Biochemist: The target is a putative polyketide cyclase from Bacillota: MIIDLTTKVCQEEIEEWLNTKENKYIASGHIGTHLDTYLKSSIPLEYFKCKGVLIDVSEFANKREIEIKDVKHVDISQNSFILFRTSQIEKYRYGSKEYFHNHPQLSQELINYLINKKVNFIGIDCAGIRRGEEHGPADILCEENGIYVIENLCELNKIASSNFTVYTMWLDDSIATGLKCRVIVEQ

The starting design is a 93-residue minibinder: MKKKTDEMSVLVYADGTVNIWATDEDLEGEFSSLEAAAKFLQSLIKKGAIIKDENDRELSKEEVSELILKTFEEVLKKGKKVGIIKAKVIREE

Here is the predicted structure of the unmutated complex.
């Protein structure tokens, strides 16, 4: 069974953004489901197929940061794609003020924990793993360690199996800081 | 008059470009050179903003430019791709 985790961006959302400073995000690839490559890294091709790990934090992600205690019960293997379901994209339309405002976050300790686990990707169904001034630095820390952040995933609630494969496709572009990508689950 | 404090991260890349992330999107930007980024921050000071480093020390227009350059030189010396300056920006609302 195939699930498309890729957020579609409609014309109306793009037109709204063109009248604000968000138009720079469209030009630099930071729209919809995308990889953050602020160091302009070339991602290893073998990352295209990963074992998936789903962490459902939707019950509390809007109330506190996601912490190490929320994942310690899960076997997180090296080279996996770890997915955090916050339900932010289920509650608020992608591109709305509410979707971006005070979105859920991973704690800094959790980010370091995942780096030590040597995962390939950290995926989330909101606008990043950290907010505001911490957004860029957090993504760069992961990227420096060969771990790439994927934002604005959708349909994470449809993953029903504890065993699934994630396919991630991007076009390699050494001058972009955001790589639009397609993310698909086979379960 | 009320003062607003924003957090800021200034990312200085080895290729001489600069990205600024902040808690207020009006303080964010992408700059093609160290000079352009310095001029942006200096313009904030000219308009009355107070910029403080991570040690809570107020930076002059000259010190902002010097900090960016020092950070760039350190990035190159250490063979890193990016250096990060943490700062606070205090402005009237």
């Amino acid at each position: 069974m195939i699930i498309d985790l890729t957020t579609k961006v409609c014309q109306e959302e793009i037109e709204e953004w063109l009248n604000t400073k968000e138009n720079k995000y469209i030009a630099s690839g930071h729209i919809g489901t995308h990889l953050d490559t602020y160091l302009k890294s070339s991602i290893p091709l073998e990352y295209f197929k990963c074992k998936g790990v789903l962490i459902d934090v939707s019950e509390f992600a809007n109330k506190r940061e996601i912490e190490i205690k929320d994942v310690k019960h899960v076997d997180i293997s090296q080279n996996s794609f770890i997915l955090f379901r916050t339900s932010q994209i289920e509650k608020y339309r992608y591109g709305s003020k509410e979707y971006f405002h005070n979105h859920p976050q991973l704690s800094q300790e959790l980010i370091n924990y995942l780096i030590n686990k040597k995962v390939n990707f950290i995926g989330i169904d909101c606008a990043g793993i950290r907010r505001g001034e911490e957004h860029g630095p957090a993504d760069i820390l992961c990227e420096e360690n060969g771990i790439y952040v994927i934002e604005n995933l959708c349909e994470l609630n449809k993953i029903a199996s504890s065993n699934f494969t994630v396919y991630t496709m991007w076009l390699d572009d050494s001058i972009a800081t955001g790589l639009k990508c397609r993310v698909i689950v086979e379960q | 008059m009320k003062k607003k404090t924003d957090e800021m991260s200034v990312l200085v890349y080895a290729d001489g470009t600069v990205n600024i992330w902040a808690t207020d999107e009006d303080l964010e930007g992408e700059f093609s050179s160290l000079e352009a980024a310095a001029k942006f921050l200096q313009s904030l000071i000219k308009k009355g903003a107070i910029i403080k480093d991570e040690n809570d020390r107020e930076l002059s227009k000259e010190e902002v430019s010097e900090l960016i350059l020092k950070t760039f030189e350190e990035v190159l010396k250490k063979g890193k791709k990016v250096g990060i300056i943490k700062a606070k920006v205090i402005r009237e609302e």

How does it sit?

Structural biologist: Its strands lie against a target helix and nearby loops. Binder Leu11 and Ile84 rest on target Pro137, and Tyr13, Lys81 and Val82 on target Leu39. Binder Trp21 meets target Tyr38, Glu133, His135 and Gly136, while binder Ser9 hydrogen-bonds to the backbone of Glu133. All structures and changes in binding here are computed predictions, not measurements.

Biochemist: Taking that as the parent sequence, what does Glu7→Asp do in the binder's first strand?

Structural biologist: Predicted binding is about the same. Both side chains lie against target Glu133, so shortening the residue still leaves negative charges side by side. Binder Tyr13 gains a hydrogen bond to the backbone of target Tyr38, without evident benefit.

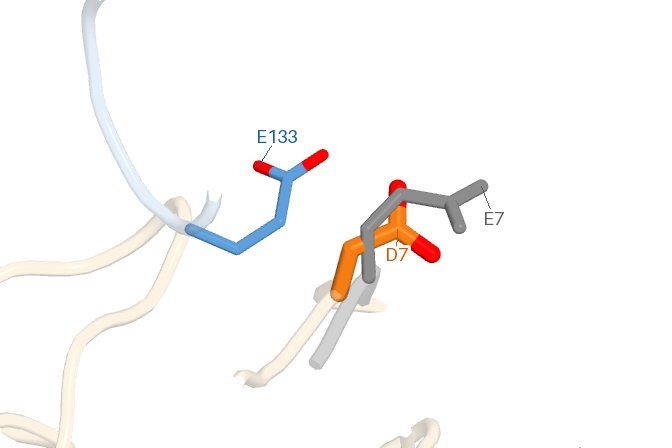
Glu7→Asp beside target Glu133, with the old side chain gray, the new one orange and target residues blue. In every panel, a dashed line is a polar contact in that particular model; a bond that most other predictions lack is treated as absent in the text.

Biochemist: And Met8→Tyr, next door?

Structural biologist: That design is predicted to bind more weakly. Methionine only grazes target Glu133, and with tyrosine the binder cannot be placed reliably. A rigid ring may fit poorly here.

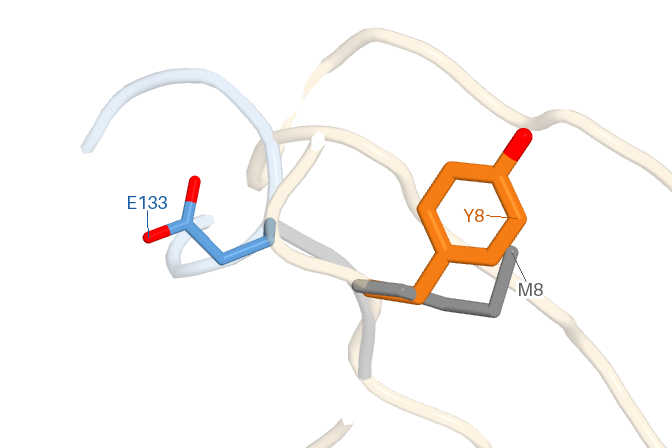
Met8→Tyr, overlaid on the parent's pose, with target Glu133.

Biochemist: What about Lys81→Phe, in a loop?

Structural biologist: It is predicted to bind much more weakly. The lysine lies against target Leu39, which might seem a good partner for an aromatic ring, yet the mutation leaves the binding position uncertain.

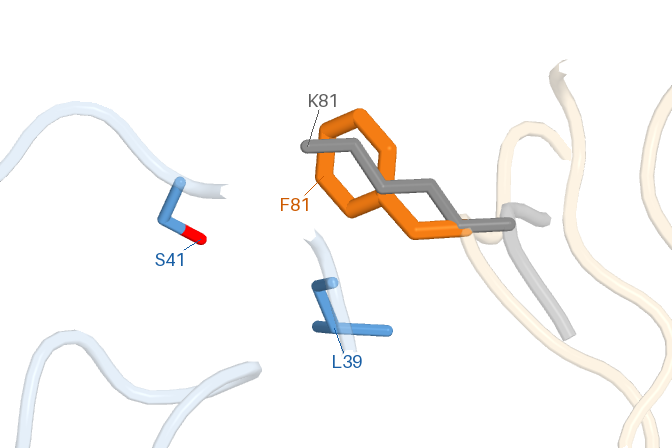
Lys81→Phe with target Leu39 and Ser41.

Biochemist: Lys81→Leu, then?

Structural biologist: This too is predicted to bind far more weakly, with no dependable pose. Since both hydrophobic replacements fare badly, lysine's charge or flexibility may matter as well as its contact with target Leu39.

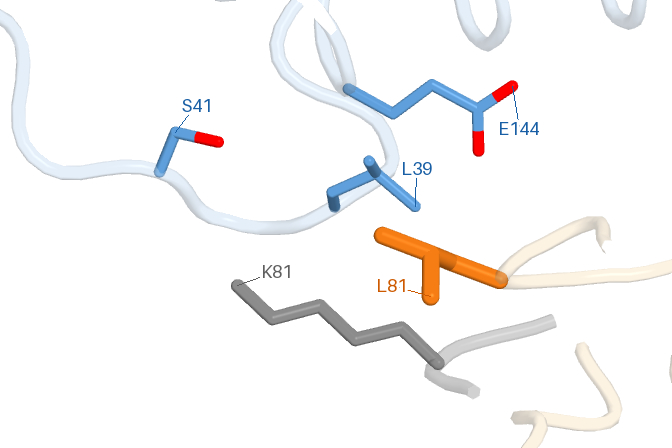
Lys81→Leu with target Leu39, Ser41 and Glu144.

Biochemist: How does Met8→Ile fare?

Structural biologist: Predicted binding is essentially unchanged. Isoleucine brushes target Glu133 as methionine does, suggesting that this position accepts an aliphatic side chain more readily than a ring.

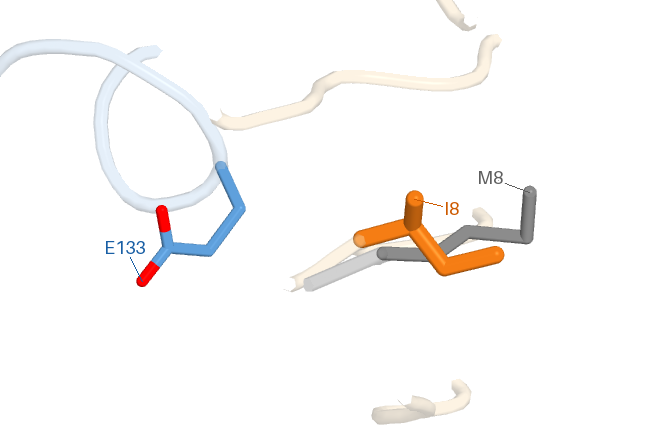
Met8→Ile with target Glu133.

Biochemist: And Ala22→Ser, in the second strand?

Structural biologist: There is no appreciable predicted change. Both small residues sit at the fringe of target Gly132 and Glu133. Hydrogen bonds appear elsewhere, from binder Tyr13, Thr17 and Ser32 to target Tyr38, Lys40 and Glu22 respectively, but bring no net gain.

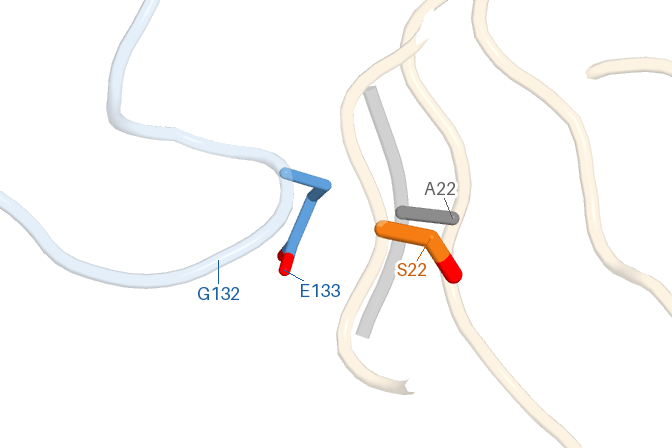
Ala22→Ser with target Gly132 and Glu133.

Biochemist: What happens with Glu28→Leu, in a loop?

Structural biologist: The design is predicted to bind more weakly, and its placement becomes unreliable. Glutamate makes only glancing contact with target Lys24 and Tyr25, though losing a negative charge near that lysine could matter.

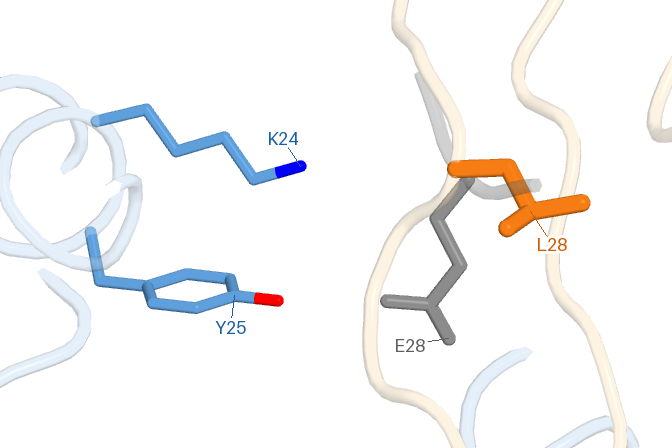
Glu28→Leu, overlaid on the parent's pose, with target Lys24 and Tyr25.

Biochemist: And Ile84→Leu, in the fifth strand?

Structural biologist: It is predicted to bind about as well as the parent sequence. Isoleucine rests on target Pro137, whereas leucine hardly reaches it. The Tyr13 hydrogen bond to target Tyr38 appears again, and the looser packing has no evident cost.

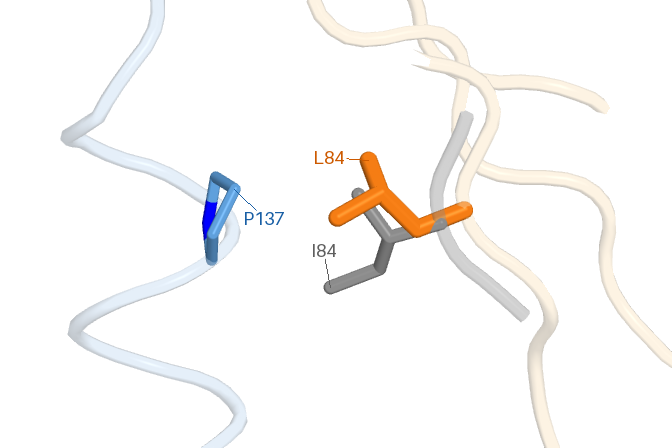
Ile84→Leu with target Pro137.

Biochemist: What does Glu25→His do in its loop?

Structural biologist: Predicted binding holds level. The mutation removes a negative charge near target Glu22, and histidine skims target Phe100. The hydrogen bonds seen with Ala22→Ser recur, but neither they nor the relieved repulsion yield an advantage.

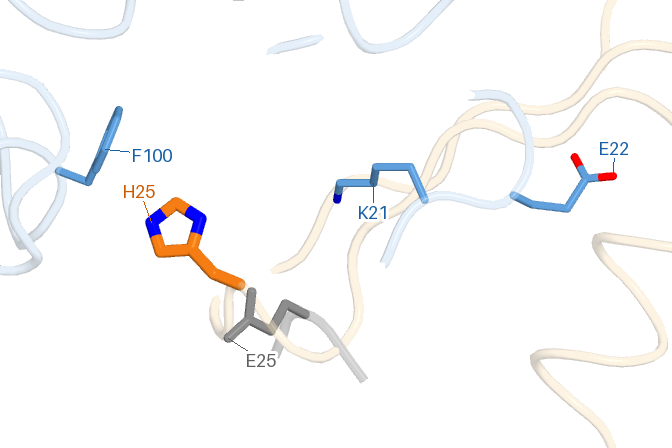
Glu25→His with target Lys21, Glu22 and Phe100.

Biochemist: What about Glu7→Arg?

Structural biologist: This design is predicted to bind more tightly. Arginine keeps the packing against target Glu133 and replaces the like-charge pairing with a salt bridge. As aspartate makes no difference here, charge reversal is the likely cause. This becomes the parent sequence.

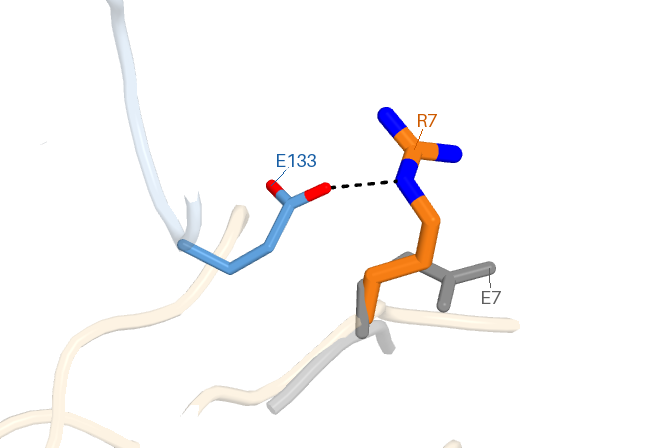
Glu7→Arg with target Glu133.

Biochemist: On that background, what does Gly29→Tyr do in the third strand?

Structural biologist: It is predicted to bind much more weakly. Glycine lightly touches target Lys24, tyrosine finds no lasting partner, and the binder shifts. Binder Tyr13 gains contacts with target Tyr38 and Lys40, but Leu11 loses target Gly136 and Pro137, and Trp21 loses target Glu133. Glycine's small size or backbone freedom may be needed here.

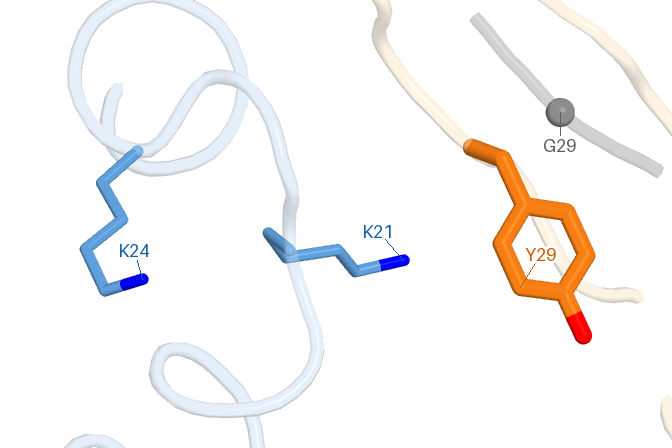
Gly29→Tyr with target Lys21 and Lys24.

Biochemist: And its neighbor, Glu30→Asn?

Structural biologist: The prediction stays about level with the parent sequence. Glutamate grazes target Lys24 and Ser28, asparagine only Lys24, and binder Tyr13 now leans on target Tyr38. The negative charge seems dispensable.

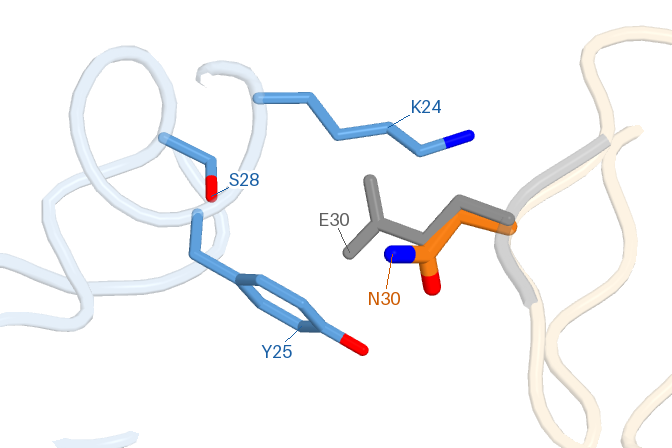
Glu30→Asn with target Lys24, Tyr25 and Ser28.

Biochemist: How about Ala22→Asp?

Structural biologist: That design is predicted to bind far more weakly. Aspartate remains at the edge of target Gly132 and Glu133, but the binder moves. Its Ser9 and Leu11 come off target Pro137, and Leu11 off Gly136, while Tyr13 and Thr17 pick up target Lys40. Since serine is tolerated, a negative charge near Glu133 is a plausible cause.

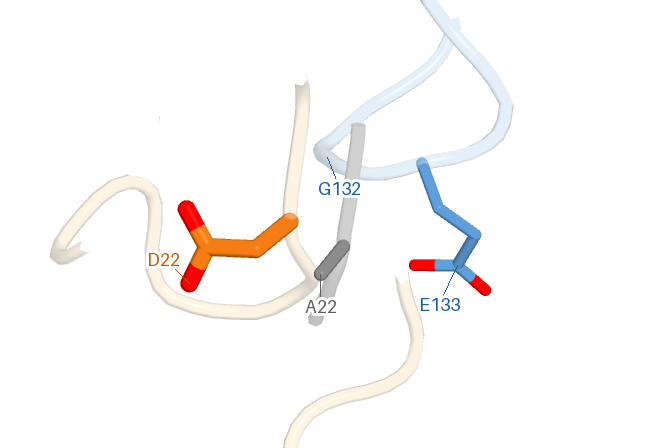
Ala22→Asp with target Gly132 and Glu133.

Biochemist: What comes of Glu30→Arg?

Structural biologist: It is predicted to bind more weakly, even though arginine turns a faint contact with target Ser28 into a hydrogen bond. Neutral asparagine is tolerated, so the cost may come from extra bulk or positive charge near target Lys24.

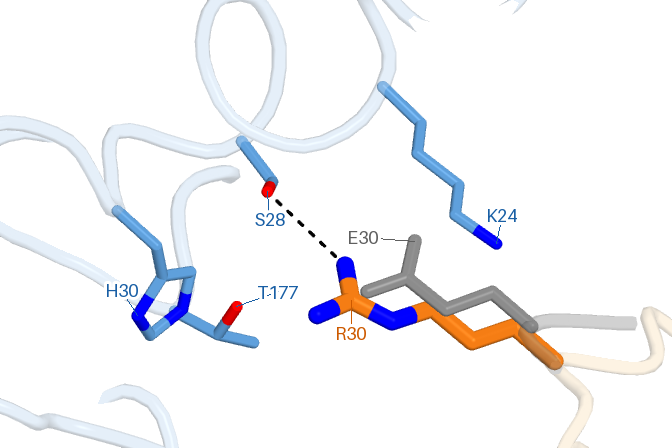
Glu30→Arg with target Lys24, Ser28, His30 and Thr177.

Biochemist: And Asn19→His, in the second strand?

Structural biologist: With that mutation the design is predicted to bind more tightly. Asparagine scarcely reaches target Tyr38, whereas histidine settles against it, probably helped by its broader, flat ring. Binder Asp26 also makes a salt bridge with target Lys21. His19 joins Arg7 in the parent sequence.

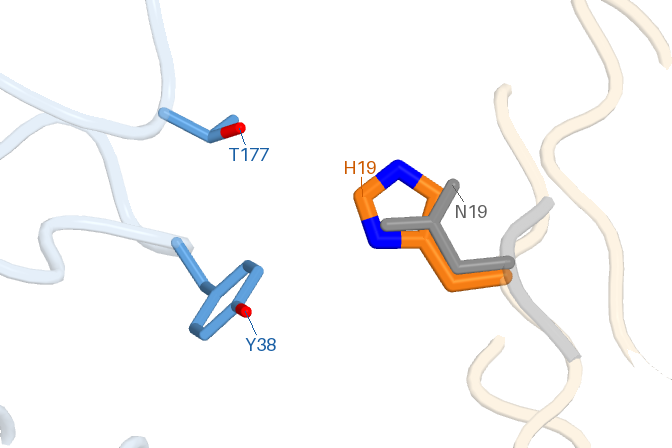
Asn19→His with target Tyr38 and Thr177.

Biochemist: What about Lys86→Arg, in the fifth strand?

Structural biologist: It is predicted to bind more tightly and is kept. Lysine has no consistent target contact, while arginine lies against target Pro137. The charge is the same, so reach and shape may be responsible. However, the His19 packing and Asp26 salt bridge both drop out, so the contacts explain the gain only partly.

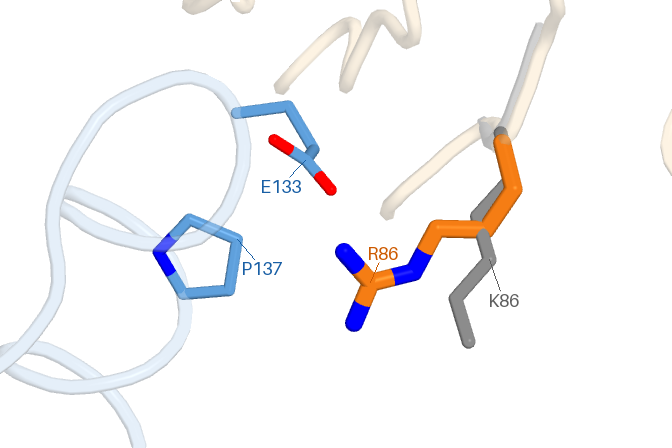
Lys86→Arg with target Glu133 and Pro137.

Biochemist: Which design is best overall?

Structural biologist: The one combining Glu7→Arg, Asn19→His and Lys86→Arg. It has a confidently modelled interface and is predicted to bind much more tightly than the starting design.

Its sequence is: MKKKTDRMSVLVYADGTVHIWATDEDLEGEFSSLEAAAKFLQSLIKKGAIIKDENDRELSKEEVSELILKTFEEVLKKGKKVGIIRAKVIREE

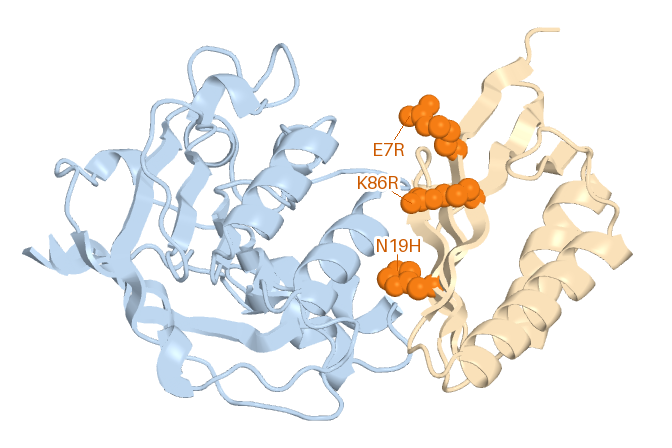
The final complex, with the target pale blue, the binder pale orange and side chains that differ from the start as orange spheres.

Biochemist: So what does this target want from a binder?

Structural biologist: The predictions favor a largely hydrophobic face over target Leu39, Gly136, Pro137 and Ile140, supplied by binder Leu11, Tyr13, Val82 and Ile84, with Trp21 spanning target Tyr38 to Gly136. Of these binder positions, only 84 is varied, and it also accepts leucine. Around that face, they favor Arg7 paired with target Glu133, Arg86 on target Pro137 and Lys81 on target Leu39. They also favor histidine at binder position 19, although its contact does not persist. Binder Ser9 holds the backbone of target Glu133, and Asp15 pairs with target Lys40 in the final model.

On the binder, they favor keeping position 8 aliphatic, 22 small and neutral, 29 glycine and 30 glutamate or asparagine. They argue against tyrosine at 8 or 29, aspartate at 22, leucine at 28, arginine at 30, and phenylalanine or leucine at 81. Extra hydrogen bonds at the edges bring little predicted benefit, and do not make up for losing the packing on target Gly136 and Pro137.